Researcher: What is the starting design, and how does it sit?

The target is a response regulatory domain-containing protein: MPNKSLRILIADSDNDQALKIERALNQAGYFRVAPLRGNDALKGLRDAKAGVFDLLLISQKMAGGAGVDPAHYHRENAQFCHIRIYQDADALIAHLVAIMKNIDPPERI

The binder is an antibody Fv, numbered sequentially along each chain: VH: QITLKESGPTLVKPTQTLTLTCTVSGFSLSDYRVNWIRQPPGKALEWLGVIFRNDYKRYNAAFMSRLTITKDNSKNQVVLTMNNMDPVDTATYYCARVPYDDFSNALEYWGQGTLVTVSS VL: DIQMTQSPSSLSASVGDRVTITCKASQDIEYLLAWYQQKPGKAPKLLIYDASKRHTGVPDRFSGSGYGTDFTFTISSLQPEDIATYFCQQIKDFPLTFGQGTKLEIK

This is the structural model for those sequences.
């Protein structure tokens, strides 16, 4: 059962990819989802308190390219509880259920 | 200036299909969710449904069998279709917008509303 | 469905009074609640979202608080233009649901 209060951001300069991911999240029961339109919006969130956002889904291109170390990226972006860097929106969507089960595990009895 | 405006017939006969159009200005439907809400005279607000920026839709189960919401981003229009109208469906119908970046389902901008009367 | 129960159903108060309206959710909605003002013949206007955040342009006299199932809306010093019906709405889960409203009148 999805946690409806999770705050999920999608950072992708390709708006069509961001909308695909948002739609897949909406179909999975996550409705507090916002695409970020470019690096300026993402930079505006750097000063937010740690843990204010539950999940960032960010394209590799926006995260700084193929050489980005995910652990280092997360340390520099502590306002997000979870970060997933992806190359391809279709590949991310194919694994979305597993990704969300890890972040939002089913509650025990 | 952000505006939403409902338009369509004000009188509908029982069993007929209602079609209402919400025309938006000052923002793009590719960026924002739009909700439909109604208020029967002297009664509480009832949420009808929502269309998301990505065309995903959710409907109130009480209306789901006869309710359709569609949109045309290029025309700045969101369309409500409700089949098999009954006198109990007499209400003021509103469209309303949700914030872009607030992660909220709060209805921050509303249209002025349009009263639809269902009678013989 | 999450049911929202408001109290009182109506309220009469004098200019300058502190007015308090409560809203109770049938399930835990955390902070995911909004408050609206509706003047006669007009569409509702958003005042408070996420239980306590004022929407842009809303005067400081309007405030909200609460978490879980019990929520409070306060007008700190009632003004003549505050005659309206006030509604809460849970914004956590679909269908979005409203309280039945509180009609506020000035003595």
């Amino acid at each position: 059962m999805p946690n409806k209060s999770l705050r999920i951001l999608i950072a992708d300069s390709d708006n069509d990819q961001a909308l695909k991911i948002e739609r897949a999240l909406n179909q999975a029961g996550y409705f507090r989802v916002a695409p970020l339109r470019g690096n300026d919006a993402l930079k505006g969130l750097r000063d937010a308190k740690a843990g204010v956002f539950d999940l960032l889904l960010i394209s590799q291109k926006m995260a700084g390219g193929a050489g980005v170390d995910p652990a280092h990226y997360h340390r520099e972006n502590a306002q997000f509880c979870h970060i997933r860097i992806y190359q391809d929106a279709d590949a991310l969507i194919a694994h979305l259920v597993a990704i969300m089960k890890n972040i939002d595990p089913p509650e025990r009895i | 200036q952000i505006t939403l405006k409902e338009s369509g017939p004000t009188l509908v006969k029982p069993t007929q299909t209602l079609t209402l159009t919400c025309t938006v200005s000052g923002f793009s439907l590719s960026d924002y969710r739009v909700n439909w809400i109604r208020q029967p005279p002297g009664k509480a607000l009832e949420w009808l449904g929502v269309i998301f920026r990505n065309d995903y839709k959710r409907y109130n189960a009480a209306f789901m069998s006869r309710l359709t919401i569609t949109k045309d981003n290029s025309k700045n229009q969101v369309v409500l279709t409700m089949n098999n109208m009954d006198p109990v469906d007499t209400a003021t119908y509103y469209c309303a917008r949700v914030p872009y970046d607030d992660f909220s389902n709060a209805l921050e901008y509303w249209g002025q509303g349009t009263l639809v009367t269902v009678s013989s | 469905d999450i049911q929202m129960t408001q109290s009182p159903s109506s309220l009469s108060a004098s200019v300058g009074d502190r007015v308090t309206i409560t809203c109770k959710a049938s399930q835990d909605i955390e902070y995911l609640l909004a408050w609206y003002q509706q003047k006669p013949g007009k569409a509702p206007k958003l005042l408070i979202y996420d239980a306590s955040k004022r929407h842009t342009g809303v005067p400081d006299r309007f405030s909200g608080s609460g978490y879980g199932t019990d929520f409070t809306f306060t007008i700190s010093s009632l003004q003549p233009e505050d005659i309206a019906t006030y509604f809460c709405q849970q914004i956590k889960d679909f269908p979005l649901t409203f309280g039945q409203g509180t009609k506020l009148e000035i003595k």

Modeller: Every structure and binding effect here is computed, not measured. Heavy Phe103, in CDR-H3, lies on the target's strands, against Arg7, Ile8, Leu9, Val33 and Ala34, and also touches its loop residues Arg32 and Phe53. CDR-H2 runs along the target helix bearing Glu22, Arg23 and Asn26. Heavy Phe52, heavy Tyr56 and light Phe94 gather around target Phe31, while acidic binder residues pair with target Lys4, Arg7, Arg32 and Arg37. This design is our first reference, the best so far, against which a candidate is compared.

Researcher: What happens with light Lys92Phe and Phe94Asn?

Modeller: In CDR-L3, Lys92 rests against target Lys4, and Phe94 against target Phe31. The candidate ranks lower. It has no reliable pose, so I can only suggest that losing the contact between aromatic rings hurts.

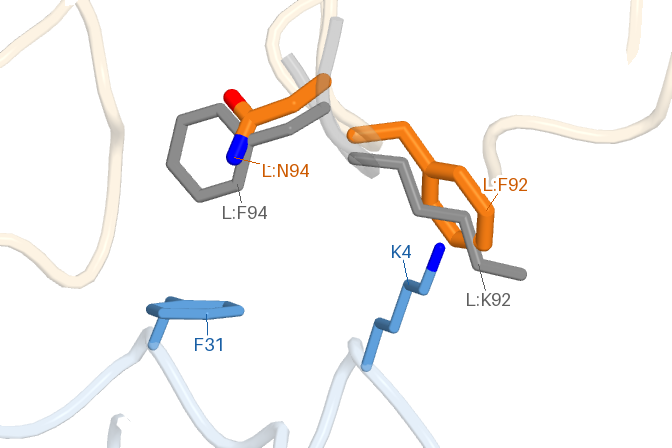
Light Lys92Phe and Phe94Asn near target Lys4 and Phe31, with old side chains gray, new ones orange and target residues blue. Throughout, dashed lines are the polar contacts of just the one model drawn; a bond that most other predictions lack is treated as absent in the text.

Researcher: And light Glu30Arg with Phe94Gly?

Modeller: Glu30, in CDR-L1, hydrogen-bonds to target Ser5, and Phe94 touches target Phe31. The predicted effect is negative. The placement is uncertain, and either the reversed charge or the missing ring could be responsible.

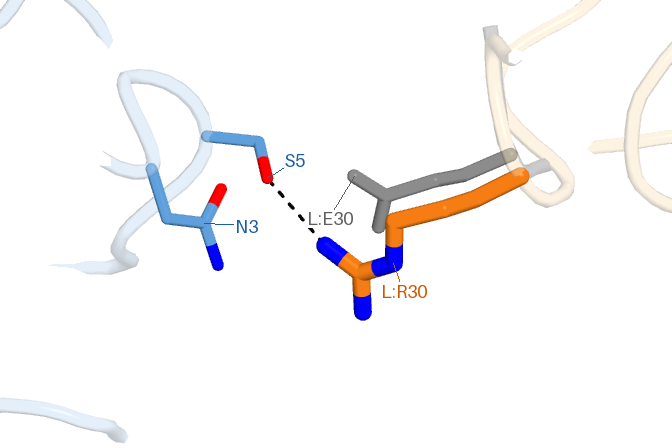
Light Glu30Arg beside target Asn3 and Ser5.

Researcher: What about heavy Arg53Leu and Tyr56Lys, in CDR-H2?

Modeller: Arg53 forms a salt bridge with the target's Glu22 and touches its Leu19 and Pro35; Tyr56 covers target Asn26, Gln27 and Phe31. This pair scores below the reference. No dependable structure emerges, but leucine cannot keep the salt bridge, and lysine lacks tyrosine's flat packing surface.

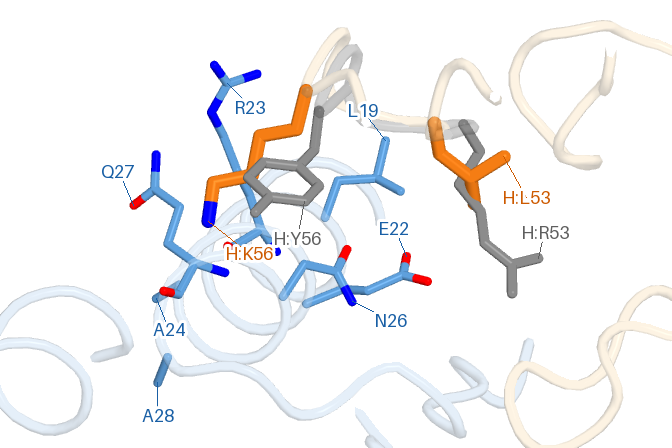
Heavy Arg53Leu and Tyr56Lys, overlaid on the reference pose near target Leu19, Glu22, Asn26 and Gln27.

Researcher: How do heavy Phe103Lys and light Leu32Gln fare?

Modeller: Phe103 occupies the patch around target Leu9, and Leu32, in CDR-L1, meets target Ser5. The candidate underperforms in silico. Its contacts are unresolved, though putting a charge on a largely hydrophobic patch beside target arginines is plausibly costly.

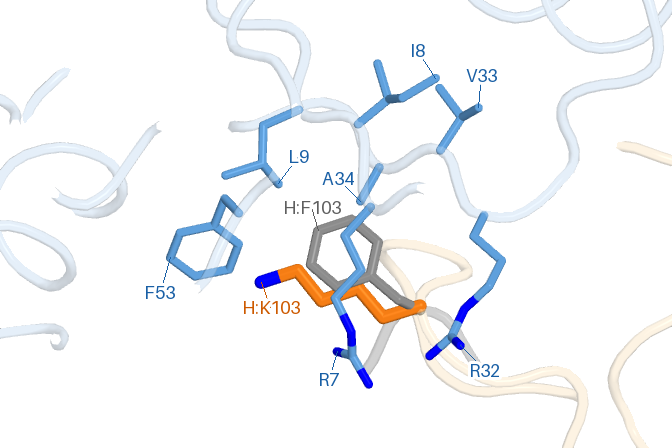
Heavy Phe103Lys, overlaid on the reference pose among target Arg7, Leu9, Arg32 and Phe53.

Researcher: What of heavy Ser30Tyr with light Phe94His?

Modeller: Ser30, in CDR-H1, has no consistent partner, while Phe94 has target Phe31. These edits are predicted to diminish binding. Without a trustworthy pose, one guess is that histidine is too polar to replace phenylalanine.

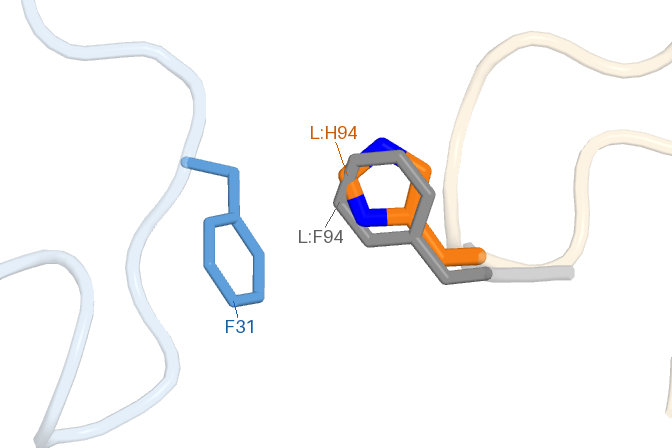
Light Phe94His next to target Phe31.

Researcher: And heavy Ser30Glu with light Phe94Trp?

Modeller: Again Ser30 starts essentially free and Phe94 against target Phe31. The candidate ranks lower, so the starting design remains the reference. The geometry is unclear; tryptophan may be too bulky, but the glutamate could also be at fault.

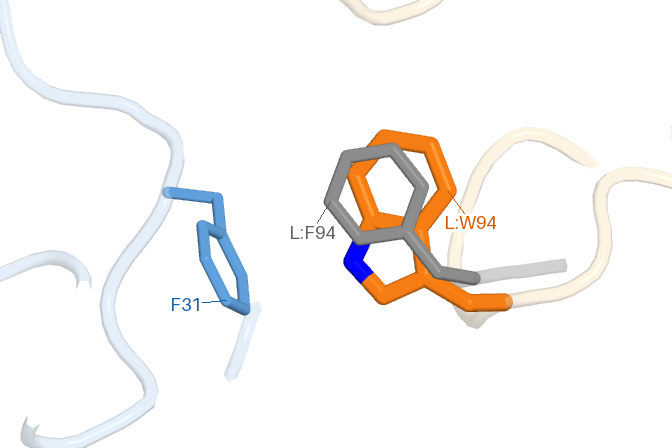
Light Phe94Trp next to target Phe31.

Researcher: What comes of heavy Asn54Ser and light Leu32Tyr?

Modeller: Asn54, in CDR-H2, hydrogen-bonds to target Asn26 and, through its backbone, to target Arg23. Leu32 touches target Ser5. This candidate ranks far higher and becomes the reference.

Serine keeps both bonds, and the tyrosine lies against target Arg32. That arginine gains a bond to the light Ile91 backbone but loses its salt bridge with light Asp50, and heavy Asp102 comes near the like-charged target Glu22. Better packing around the arginine may outweigh those costs, though neither edit is isolated.

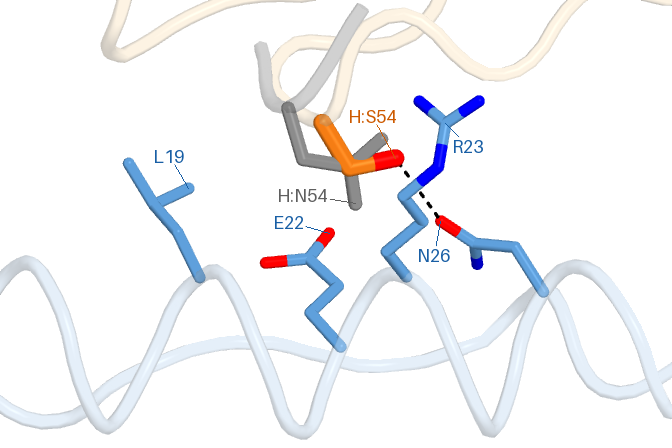
Heavy Asn54Ser beside target Leu19, Glu22, Arg23 and Asn26.

Researcher: How about heavy Arg58Leu, heavy Asn105Ile and light Lys92Tyr?

Modeller: Arg58, in CDR-H2, makes no lasting contact; Asn105, in CDR-H3, only grazes target Phe31 and Arg32; and the Lys92 backbone now bonds to that arginine. The trio outperforms the reference in silico and is carried forward.

Leu58 meets target Phe31, Ile105 meets target Arg32, and Tyr92 keeps the backbone bond while leaning on target Lys4. The added nonpolar contact probably helps, since even arginine and lysine offer hydrocarbon stems to pack against.

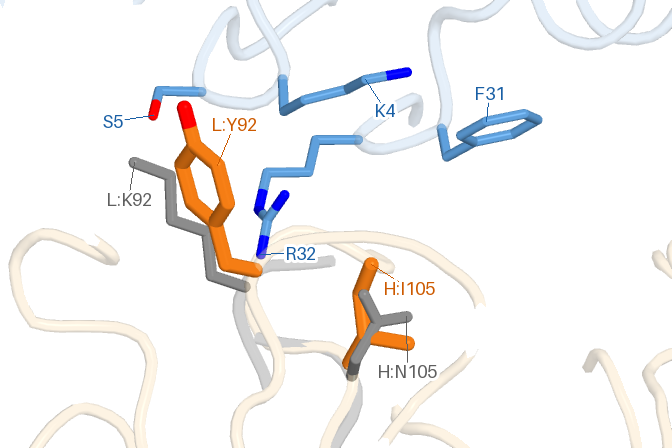
Light Lys92Tyr and heavy Asn105Ile with target Lys4, Ser5, Phe31 and Arg32.

Researcher: What do heavy Asp101Met and Phe103Tyr do?

Modeller: Asp101, in CDR-H3, skims target Ala34, and Phe103 fills the strand patch. The candidate ranks about level, so the reference stays. Methionine rests on target Ala34, and tyrosine bonds to the target Ile8 backbone but leaves target Leu9. Heavy Tyr100 also loses its bond to target Arg37, so gains and losses may cancel.

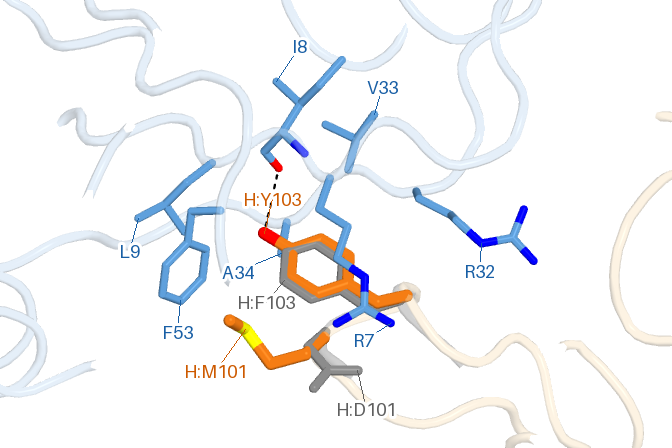
Heavy Phe103Tyr and Asp101Met near target Ile8, Leu9, Arg32 and Ala34.

Researcher: And heavy Tyr100Ser with light Phe94Tyr?

Modeller: Tyr100, in CDR-H3, lies against target Pro35 and hydrogen-bonds to its backbone and to target Arg37. Phe94 still touches target Phe31. The predicted effect is positive, and both edits enter the reference.

Ser100 has no stable contact, Tyr94 stays on target Phe31, and heavy Asp102 settles against target Ala34. The contacts don't readily explain the gain; perhaps the smaller residue lets CDR-H3 sit more comfortably.

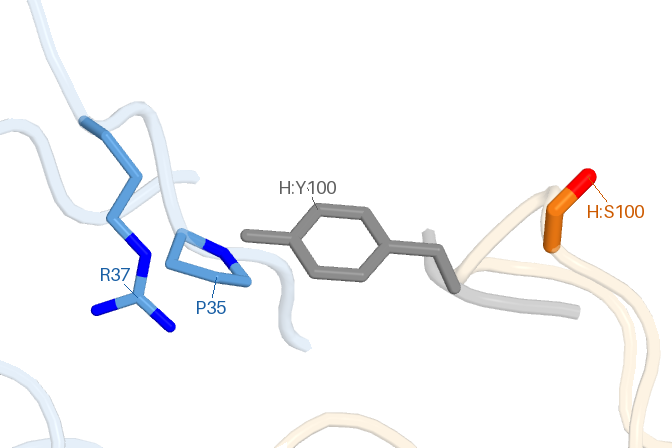
Heavy Tyr100Ser near target Pro35 and Arg37.

Researcher: What follows from heavy Ser54Trp and Phe103Asp?

Modeller: Ser54 bonds to target Arg23 and Asn26, and Phe103 covers target Leu9, Ala34, Phe53 and the neighbouring arginines. This candidate scores far below the reference.

Tryptophan touches target Arg23 but makes neither bond. Aspartate gains a salt bridge to target Arg7 and abandons the rest of the patch. That charge pair apparently cannot repay the lost packing and hydrogen bonds.

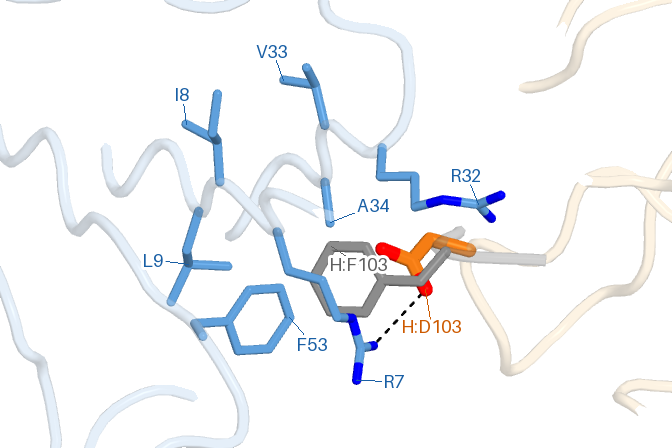
Heavy Phe103Asp among target Arg7, Leu9, Arg32, Ala34 and Phe53.

Researcher: What about heavy Asp31Glu, heavy Leu58Gln and light Tyr94Arg?

Modeller: Asp31, in CDR-H1, forms a salt bridge with target Arg37, while Leu58 and Tyr94 flank target Phe31. Together the edits are predicted to diminish binding sharply.

Glu31 and Gln58 hold no steady contact, and Arg94 only brushes target Phe31. Stripping that ring of nonpolar neighbours is a likely cost, and the lost salt bridge suggests that side-chain length matters even when charge is kept.

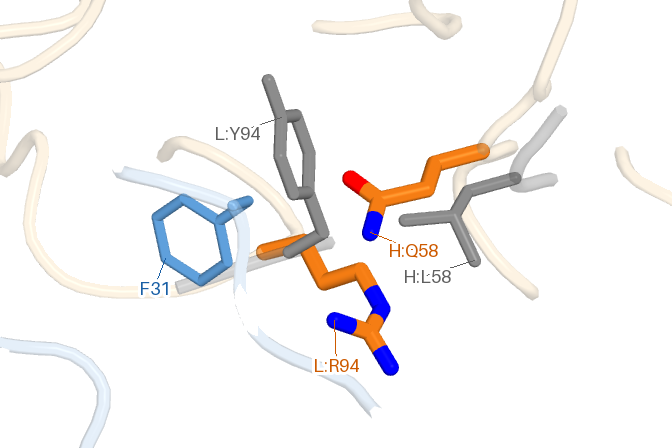
Light Tyr94Arg and heavy Leu58Gln around target Phe31.

Researcher: How do heavy Asp102Ser and light Tyr32Leu compare?

Modeller: Asp102 touches target Ala34, and Tyr32 now spans target Ser5 and Arg32. The predicted effect is roughly neutral, leaving the reference in place. Serine gives up its contact, while leucine reaches both of tyrosine's partners. A ring therefore seems dispensable at light 32 in this setting.

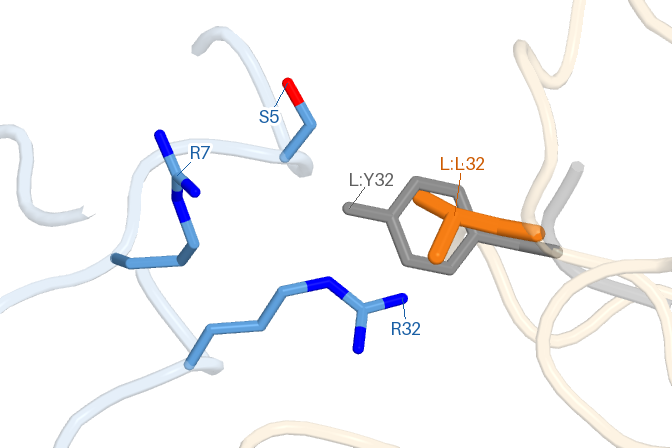
Light Tyr32Leu with target Ser5, Arg7 and Arg32.

Researcher: And heavy Ser54Asn with light Tyr92Phe?

Modeller: Ser54 bonds to target Arg23 and Asn26; Tyr92 rests on target Lys4, with its backbone bonded to target Arg32. The candidate scores about even with the reference and is not kept. Those interactions all survive, suggesting that either small polar residue suits heavy 54 and that the hydroxyl at light 92 adds little.

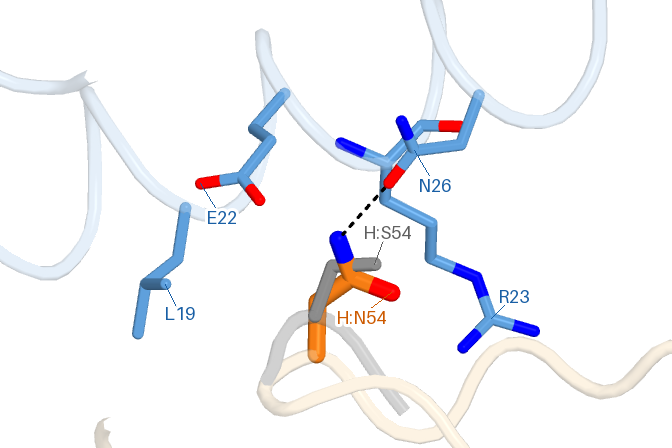
Heavy Ser54Asn beside target Leu19, Glu22, Arg23 and Asn26.

Researcher: What happens with heavy Phe52Val, Arg53Asn and Ser54Lys?

Modeller: Phe52 lies against target Asn26 and Phe31, Arg53 pairs with target Glu22, and Ser54 bonds to the same helix. The candidate ranks far lower. No pose is reliable, but the edits remove a ring and a salt-bridge partner and may put a positive charge beside target Arg23, any of which could hurt.

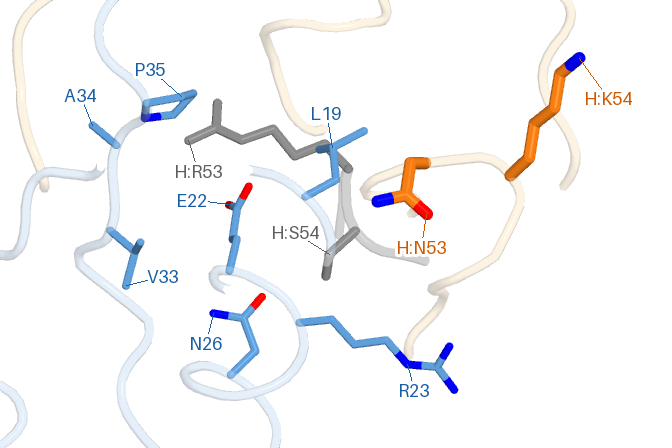
Heavy Arg53Asn and Ser54Lys near target Glu22, Arg23, Asn26 and Pro35.

Researcher: Which design is best overall?

Modeller: The one carrying heavy Asn54Ser, Arg58Leu, Tyr100Ser and Asn105Ile with light Leu32Tyr, Lys92Tyr and Phe94Tyr. It ranks far higher than the start, and its interface is confidently predicted.

Its sequence is: VH: QITLKESGPTLVKPTQTLTLTCTVSGFSLSDYRVNWIRQPPGKALEWLGVIFRSDYKLYNAAFMSRLTITKDNSKNQVVLTMNNMDPVDTATYYCARVPSDDFSIALEYWGQGTLVTVSS VL: DIQMTQSPSSLSASVGDRVTITCKASQDIEYYLAWYQQKPGKAPKLLIYDASKRHTGVPDRFSGSGYGTDFTFTISSLQPEDIATYFCQQIYDYPLTFGQGTKLEIK

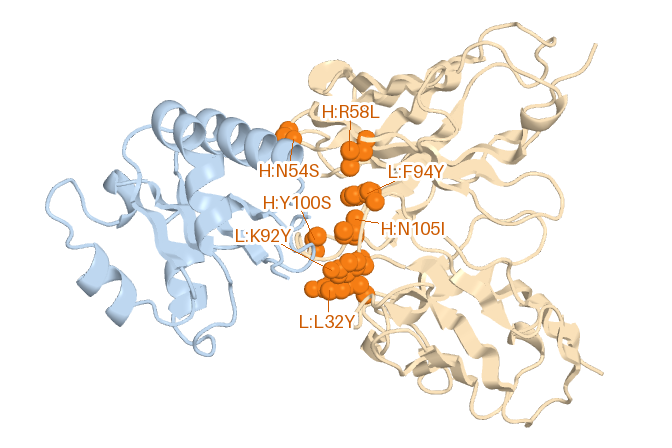
The whole final complex, with the target pale blue, the binder pale orange and side chains that differ from the start as orange spheres.

Researcher: So what does this target want from a binder?

Modeller: The edits come in groups, so preferences at single positions are inferences. The predictions favor phenylalanine or tyrosine at heavy 103, on the strand patch, and a nonpolar surround for target Phe31: heavy Phe52, heavy Leu58, and phenylalanine or tyrosine at light 94. They also favor packing against target Arg32 and Lys4, with isoleucine at heavy 105, tyrosine or leucine at light 32, and an aromatic ring at light 92.

Along the helix, they favor heavy Arg53 opposite target Glu22 and a small hydrogen-bonding residue at heavy 54. Heavy Asp31 and light Asp93 supply charge partners for target Arg37 and Lys4, while heavy 100 can be small. The predictions argue against charge at heavy 103, large residues at heavy 54, and trading the hydrophobic neighbours of target Phe31 for strongly polar ones.